The binder covers a largely helical surface of a VapC family toxin from a Sphingomonadales type II toxin-antitoxin system, where leucine and methionine side chains lie among polar groups and short loops. Every structure and binding effect described here is predicted by computation, not measured.

Target sequence: MSRVFDASAVLALLNNEKGAGKAASLIAGSSLSAVKAIEVQQKLIDVGMEAVAAETMLASLGLHITPFDAQQASIAASLRPIARQHRLSLADCACIALSRALQLPALSGDQAWKQISKEAGFTFDNVRR

Starting minibinder, 63 residues with two helices: MSKRSRSRRRKLRRMKKRARELFEAFARAYKASRDDNGSPESFAARIAILREFLRVMKQFPRR

Predicted starting complex, target first:
Amino acid sequence: MSRVFDASAVLALLNNEKGAGKAASLIAGSSLSAVKAIEVQQKLIDVGMEAVAAETMLASLGLHITPFDAQQASIAASLRPIARQHRLSLADCACIALSRALQLPALSGDQAWKQISKEAGFTFDNVRR
Amino acid sequence: MSKRSRSRRRKLRRMKKRARELFEAFARAYKASRDDNGSPESFAARIAILREFLRVMKQFPRR
Repeated sequence: MSRVFDASAVLALLNNEKGAGKAASLIAGSSLSAVKAIEVQQKLIDVGMEAVAAETMLASLGLHITPFDAQQASIAASLRPIARQHRLSLADCACIALSRALQLPALSGDQAWKQISKEAGFTFDNVRR
Repeated sequence: MSKRSRSRRRKLRRMKKRARELFEAFARAYKASRDDNGSPESFAARIAILREFLRVMKQFPRR
């Protein structure tokens, strides 16, 4: 039942986008990379939210925000050829690294992740389905 | 100052007040949810407030 959330899955919940119900059912006790927490909070700040409010909103969702460590950095770095080819951000690589480290599916609305999941060594779970 | 300009200022003040009230309601709901262990009903109530807050914030003019 636990997932590693991508920012798009968190935002689908918050913005009531397609997949919001699935995200809501999975979010309690799931994990979010601390690097992806940057992305979520920055998108909230971009719509005018104060930084403290964005932090508080994210903290209220019941996600375990997982620190980014050296093991995860090694996994994320190993993704470089895939990241180059498929234009994955550093934050995307951090999310995938956490998914691999925890052996949990990555929940995302980014369909490009379906195509790379086998090569990148993680299970993709589509938040919109 | 024109009637249009005063009307826009009053609308902006009402929207800012609304956004503040929604964030305060969210903060109270979040604090209360820690006391009841985050029931499904408490979570749904907080999400509804957050969604309305975000809707109001998106109506503000860009900086």

Each trial alters the incumbent, the best design so far, which stays in place unless a variant improves on it. Residues belong to the binder unless labelled as the target's.

## Trial 1

On helix 2, Arg46 hydrogen-bonds to the backbone of target Ser60, and Leu54 rests against target Leu14 and Met57. What do p.Arg46Ser and p.Leu54Phe do?

Result: Predicted affinity decreases sharply, and no reliable bound arrangement emerges. Serine may be too short for the hydrogen bond, and phenylalanine too bulky for leucine's place.

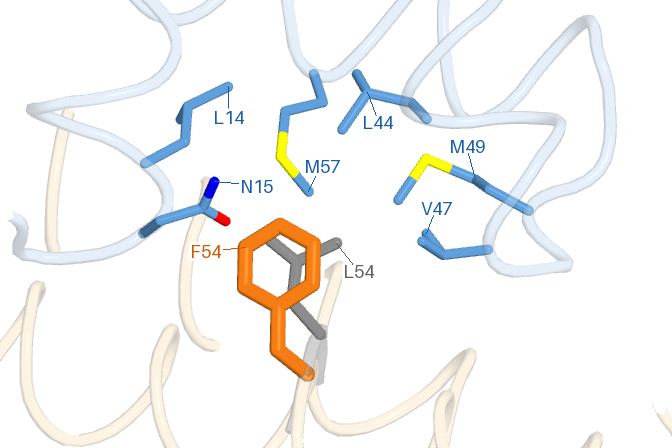
The p.Leu54Phe site, with the old side chain gray, the new one orange, and target residues including Leu14 and Met57 blue. Dashes in these pictures mark polar contacts in a single prediction; the discussion ignores those that don't recur across predictions.

## Trial 2

Phe23 on helix 1 meets target Ala53, Ile47 on helix 2 meets target Leu13, and Leu54 meets target Leu14 and Met57. What follows from p.Phe23His, p.Ile47Arg and p.Leu54Phe?

Result: The combination is expected to hurt binding badly. The binder's placement becomes uncertain, perhaps because polar groups now face nonpolar partners.

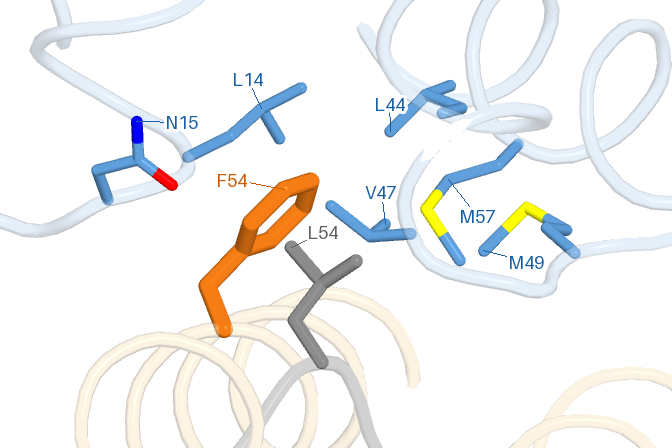
The p.Leu54Phe replacement beside target Leu14, Leu44 and Met57.

## Trial 3

Phe43 on helix 2 lies against target Ile27 and Leu61, while Arg46 bonds to the backbone of target Ser60. How do p.Phe43Met and p.Arg46Asn fare?

Result: The modelled interaction gets weaker, leaving no dependable structure. Losing either the ring's broad surface or arginine's reach could be responsible.

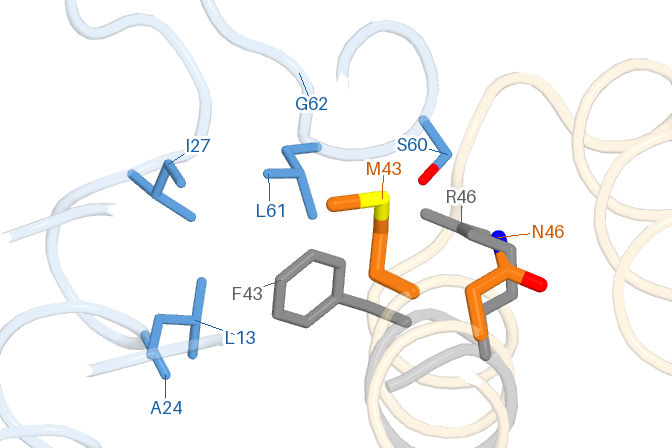
Replacements p.Phe43Met and p.Arg46Asn with target Ile27, Ser60 and Leu61.

## Trial 4

Phe26 covers target Thr56, Met57 and Ser60. Arg51 bonds to the backbone of target Leu13 and touches target Asn16, while Leu54 contacts target Leu14 and Met57. What about p.Phe26Asn, p.Arg51His and p.Leu54Asp?

Result: They are predicted to diminish binding greatly. The new contacts are uncertain, but burying a charged aspartate among nonpolar groups is probably costly.

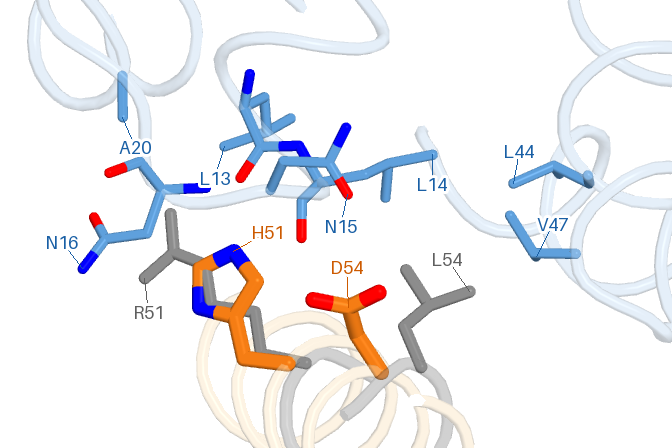
Replacements p.Leu54Asp and p.Arg51His, overlaid on the earlier design's pose, near target Leu13, Leu14 and Asn16.

## Trial 5

Arg46 and Arg51 bond to the target backbone at Ser60 and Leu13, respectively, and Leu50 between them touches target Met57. What happens with p.Arg46Gln, p.Leu50Phe and p.Arg51Trp?

Result: Predicted affinity decreases steeply. No trustworthy complex shows why, though both hydrogen bonds may be disrupted.

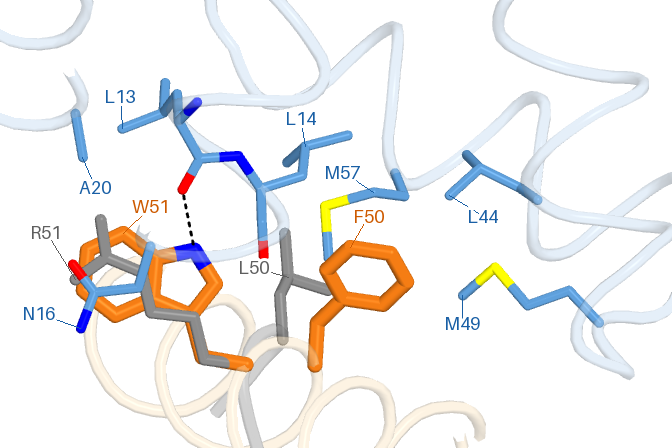
Replacements p.Leu50Phe and p.Arg51Trp near target Leu13, Asn16 and Met57.

## Trial 6

Tyr30 on helix 1 lies over target Thr56 and Ser60, and Leu50 meets target Met57. How do p.Tyr30Thr and p.Leu50Phe compare?

Result: Predicted binding is about the same. Phe50 reaches target Leu14, Leu44, Met49 and Met57, but Thr30 only grazes target Ser60, and Ile47 leaves target Leu13. Gains and losses may cancel.

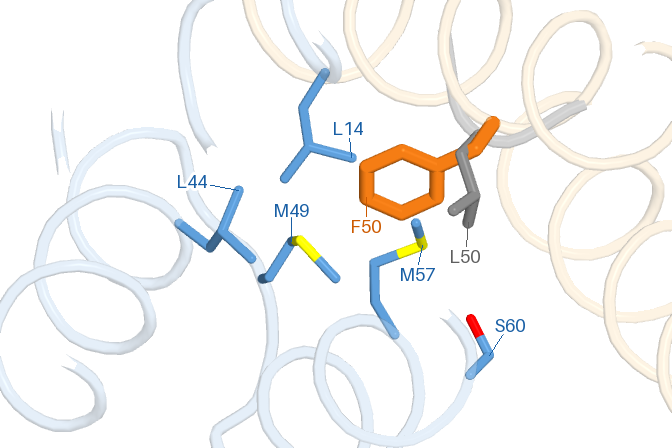
The p.Leu50Phe replacement among target Leu14, Leu44, Met49 and Met57.

## Trial 7

Glu41 on helix 2 has no steady target partner, whereas Arg51 engages the backbone of target Leu13 and touches target Asn16. What do p.Glu41Asp and p.Arg51Gln bring?

Result: The pair is predicted to boost binding and joins the incumbent. Gln51 keeps both contacts and adds target Leu14. Leu54 gains target Leu44 and binder Met57 gains target Val47, although Arg46 loses its hydrogen bond. The shorter glutamine may let helix 2 settle more snugly.

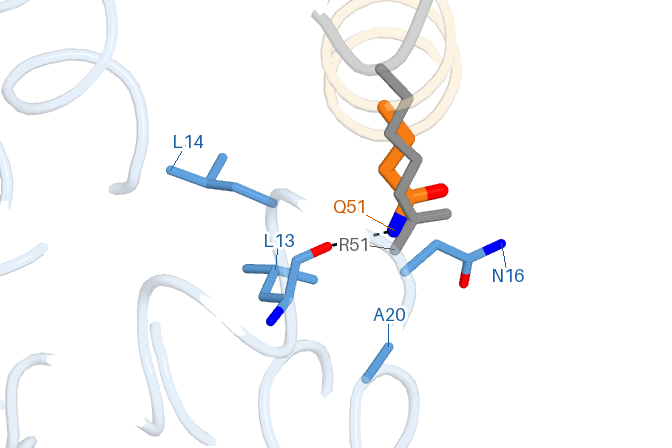
The p.Arg51Gln replacement with target Leu13, Leu14 and Asn16.

## Trial 8

Leu54 contacts target Leu14, Leu44 and Met57. Further along helix 2, binder Met57 covers target Val47 and Gly48, and Lys58 brushes target Asn15 and Val47. What follows from p.Leu54Trp, p.Met57Ile and p.Lys58Gln?

Result: The modelled interaction gets much weaker. Trp54 and Gln58 both hydrogen-bond to target Asn15, but Ile57 misses target Gly48, and neither Trp54 nor Phe53 rests on target Met57. The large indole may displace the helix.

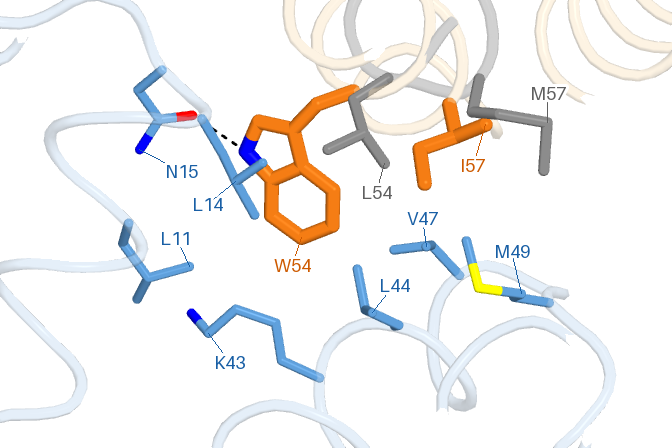
Replacements p.Leu54Trp and p.Met57Ile near target Leu14, Asn15 and Val47.

## Trial 9

Phe23 touches target Ala53, Tyr30 covers target Thr56 and Ser60, and Phe53 spans target Met49 and Met57. How do p.Phe23Tyr, p.Tyr30Trp and p.Phe53Ile fare?

Result: Predicted affinity hardly changes. Tyr23 keeps its partner and Trp30 adds target Ala59, while Ile53 misses target Met49 and Leu54 loses target Met57, plausibly an even trade.

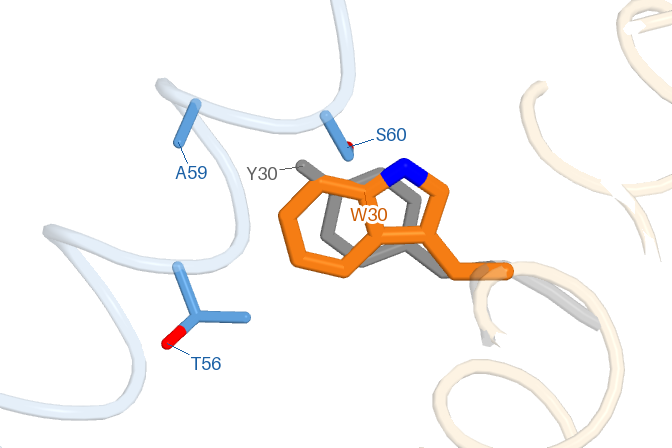
The p.Tyr30Trp replacement beside target Thr56, Ala59 and Ser60.

## Trial 10

Ile47 meets target Leu13, Phe53 spans target Met49 and Met57, and Leu54 contacts target Leu14, Leu44 and Met57. What about p.Ile47Tyr, p.Phe53Leu and p.Leu54Ala?

Result: These are expected to hurt binding severely, and the binder cannot be placed reliably. Alanine may leave a cavity among the target's nonpolar side chains.

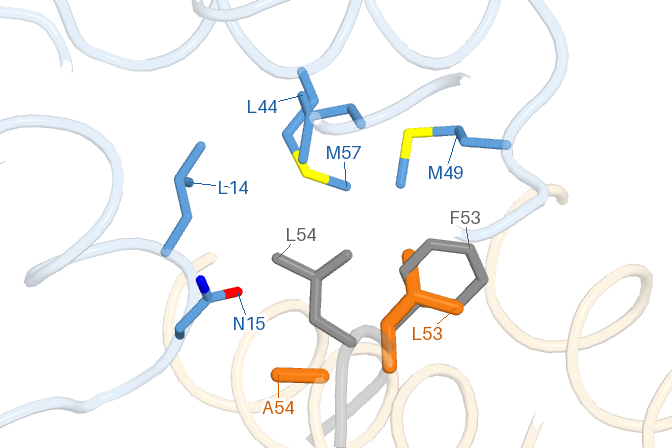
Replacements p.Leu54Ala and p.Phe53Leu with target Leu14, Met49 and Met57.

## Trial 11

Ser7 and Ala29 on helix 1 lack steady target contacts, while Leu50 touches target Met57. What do p.Ser7Ala, p.Ala29Val and p.Leu50Gln do?

Result: Predicted affinity decreases greatly, with no convincing complex. Glutamine may push its amide into nonpolar surroundings, or the branched valine may disturb helix 1.

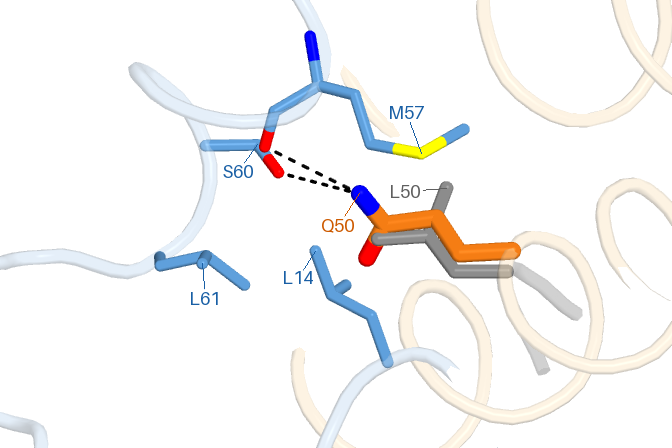
The p.Leu50Gln replacement near target Leu14, Met57 and Leu61.

## Trial 12

Phe23 touches target Ala53, Ala27 has no steady partner, and Leu54 contacts target Leu14, Leu44 and Met57. What happens with p.Phe23Tyr, p.Ala27Leu and p.Leu54Ile?

Result: The modelled interaction gets stronger, and all three enter the incumbent. Tyr23 retains target Ala53, Leu27 skims target Thr56, and Ile54 trades target Met57 for target Met49. Arg46 regains its backbone bond, and Lys58 settles against target Val47. Small packing adjustments across both helices may add up.

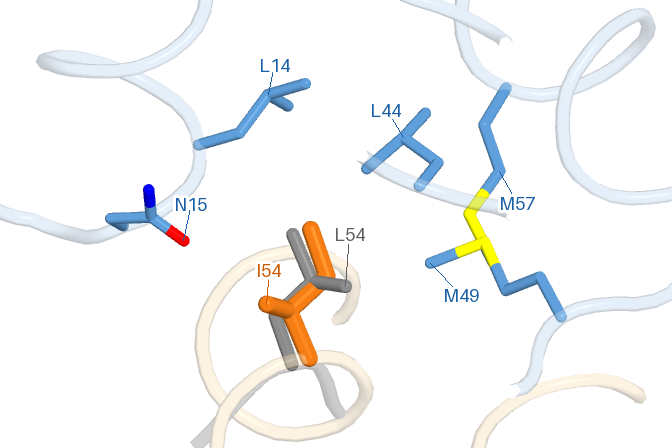
The p.Leu54Ile replacement among target Leu14, Leu44 and Met49.

## Trial 13

Binder Met57 rests on target Gly48, while Lys58 bonds to target Asn15 and touches target Val47. How do p.Met57Tyr and p.Lys58His compare?

Result: They are predicted to diminish binding sharply. Tyr57 adds target Met49, but His58 keeps only target Val47, and Arg46 also loses its hydrogen bond. A rigid ring may fit this target loop less well than flexible methionine.

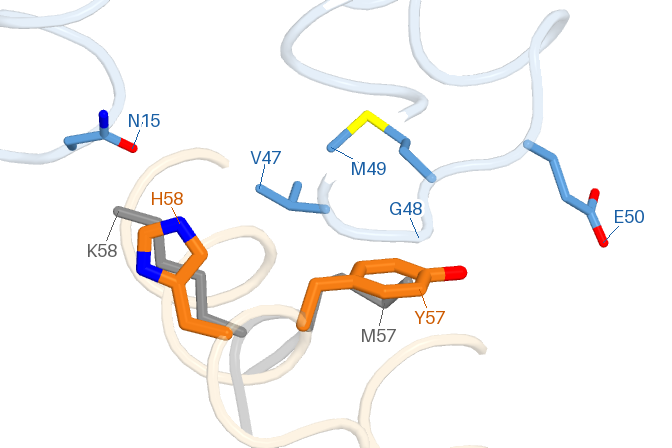
Replacements p.Met57Tyr and p.Lys58His near target Asn15, Val47 and Gly48.

## Trial 14

Ala29 has no steady partner, Leu50 meets target Met57, and binder Met57 meets target Gly48. What follows from p.Ala29Val, p.Leu50Ser and p.Met57Tyr?

Result: Predicted affinity decreases steeply. Val29 still lacks a partner, Ser50 keeps target Met57, and Tyr57 covers target Val47, Gly48 and Met49. These contacts do not explain the loss.

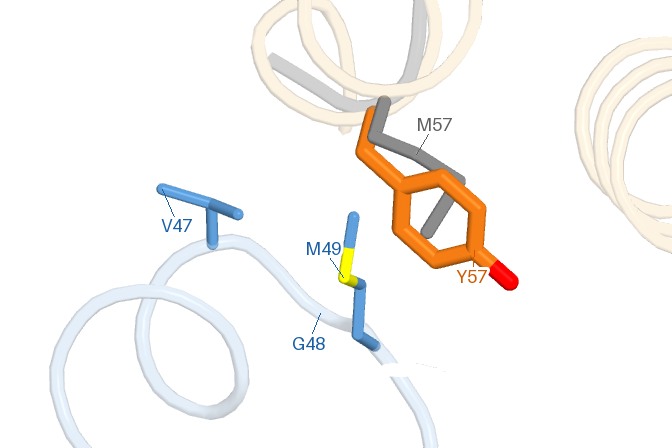
The p.Met57Tyr replacement beside target Val47, Gly48 and Met49.

## Trial 15

Leu50 touches target Met57, Ile54 contacts target Leu14, Leu44 and Met49, and Lys58 engages target Asn15 and Val47. What do p.Leu50Ser, p.Ile54Leu and p.Lys58His bring?

Result: The set is expected to help binding and is carried into the incumbent. Ser50 and His58 preserve their predecessors' contacts, including the hydrogen bond to target Asn15, while Leu54 exchanges target Met49 for target Met57. Since Ser50 and His58 are tolerated here, Tyr57 becomes the likelier cause of the losses in trials 13 and 14.

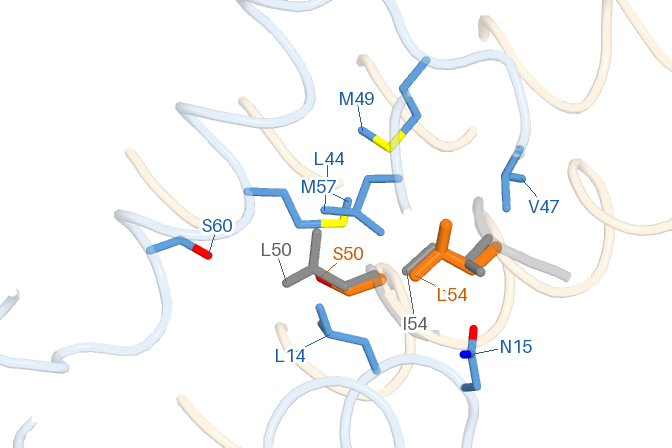
Replacements p.Ile54Leu and p.Leu50Ser with target Leu14, Leu44 and Met57.

## Trial 16

Met15 on helix 1 and Ser42 on helix 2 lack steady partners, while binder Met57 covers target Val47 and Gly48. What about p.Met15Lys, p.Ser42Leu and p.Met57Tyr?

Result: The modelled interaction gets far weaker and its geometry uncertain. Tyrosine is again suspect, being the only replacement at a contact position.

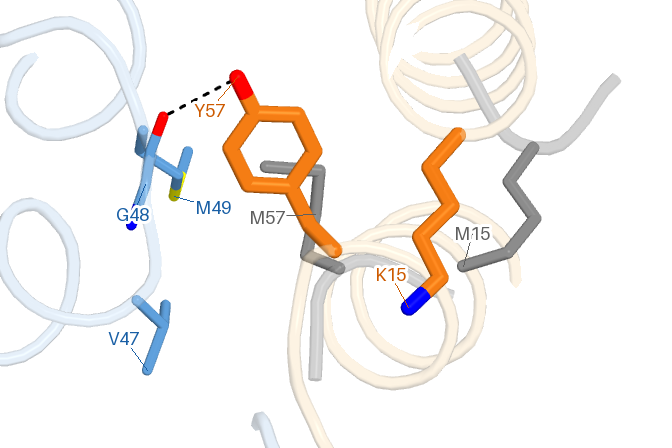
Replacements p.Met57Tyr and p.Met15Lys, shown with target Val47, Gly48 and Met49.

## Trial 17

Arg8 on helix 1 makes no lasting target contact, and binder Met57 lies on target Val47 and Gly48. How do p.Arg8Gln and p.Met57Tyr fare?

Result: A large decrease in predicted affinity follows, without a dependable structure. A poor fit of tyrosine against the loop is the simplest inference.

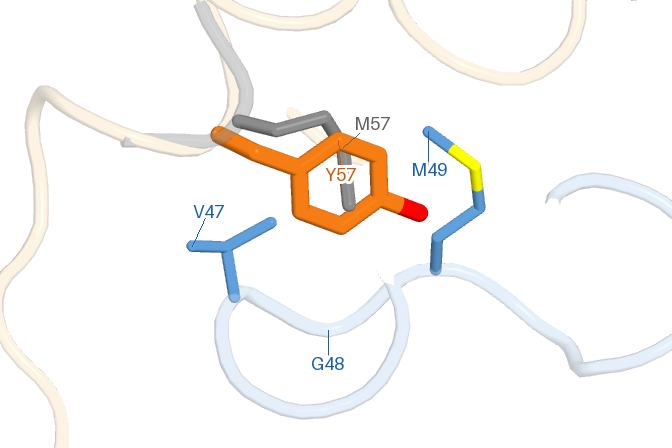
The p.Met57Tyr site with target Val47, Gly48 and Met49.

## Trial 18

Binder Met57 covers target Val47 and Gly48. In the binder's tail, Pro61 has no steady partner, while Arg62 touches target Val47 and bonds to its backbone. What do p.Met57Tyr, p.Pro61Leu and p.Arg62Ala do?

Result: They are expected to hurt binding greatly. Placement is unreliable, but alanine cannot form a side-chain hydrogen bond, which may compound any cost of tyrosine.

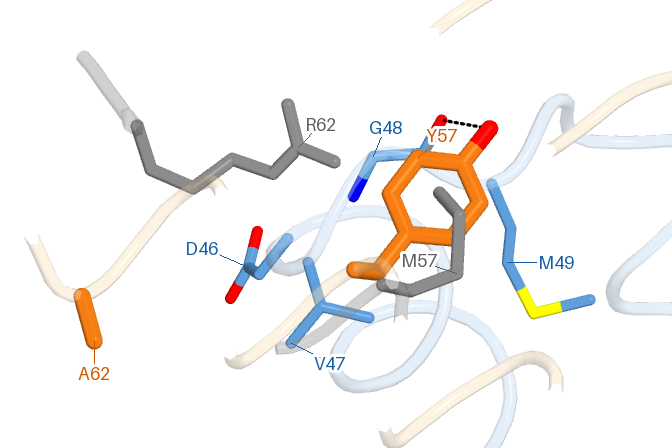
Replacements p.Met57Tyr and p.Arg62Ala near target Asp46, Val47 and Gly48.

## Trial 19

Ala19 on helix 1 has no steady partner, and binder Met57 meets target Val47 and Gly48. What happens with p.Ala19Val and p.Met57Tyr?

Result: The pair is predicted to diminish binding severely, leaving the contacts unresolved. Tyrosine is the probable cause, although it is never tested alone.

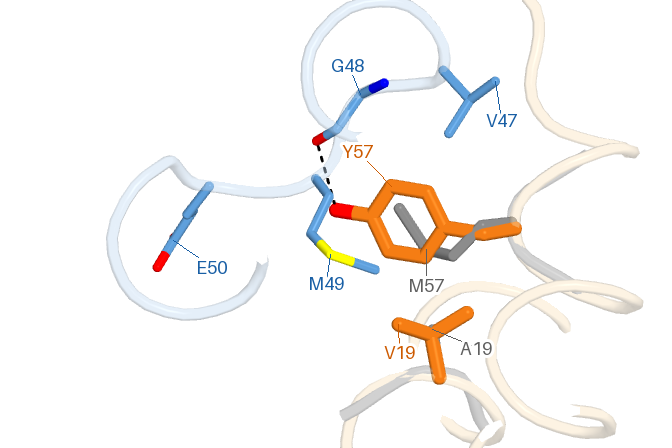
Replacements p.Met57Tyr and p.Ala19Val, shown with target Val47, Gly48 and Met49.

## What the predictions favor

The best design comes from trial 15, with predicted binding far stronger than at the start. It carries p.Phe23Tyr, p.Ala27Leu, p.Glu41Asp, p.Leu50Ser, p.Arg51Gln and p.Lys58His, with leucine restored at position 54.

Final sequence: MSKRSRSRRRKLRRMKKRARELYEAFLRAYKASRDDNGSPDSFAARIAISQEFLRVMHQFPRR

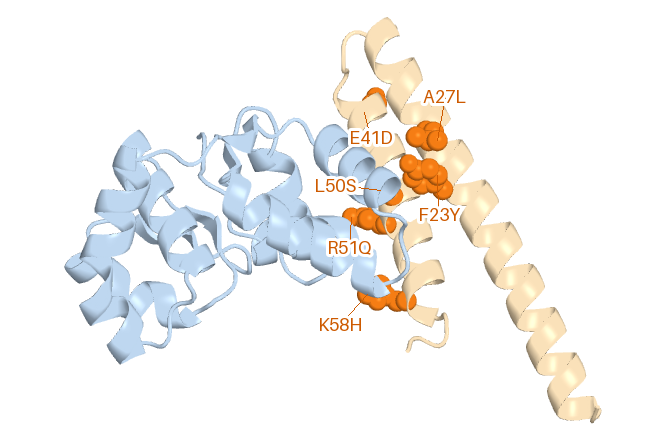
The final complex, with the target pale blue, the binder pale orange, and side chains that differ from the start as orange spheres.

Because replacements come in groups, preferences at single positions are inferences. The predictions favor a medium aliphatic side chain, leucine or isoleucine, at binder position 54 against target Leu14 and Leu44, and flexible methionine at 57 against target Val47 and Gly48. Aromatic residues at 23, 26, 30, 43 and 53, together with Ile47, supply the surrounding packing, while position 50 can accommodate leucine, phenylalanine or serine.

Among polar contacts, the predictions favor Arg46, Gln51 and Arg62 donating hydrogen bonds to the target backbone, and histidine or lysine at 58 reaching target Asn15. They argue against tyrosine at 57, against aromatic, charged or very small residues at 54, and more tentatively against shortening Arg46. Extra contacts from a larger side chain do not by themselves increase predicted affinity.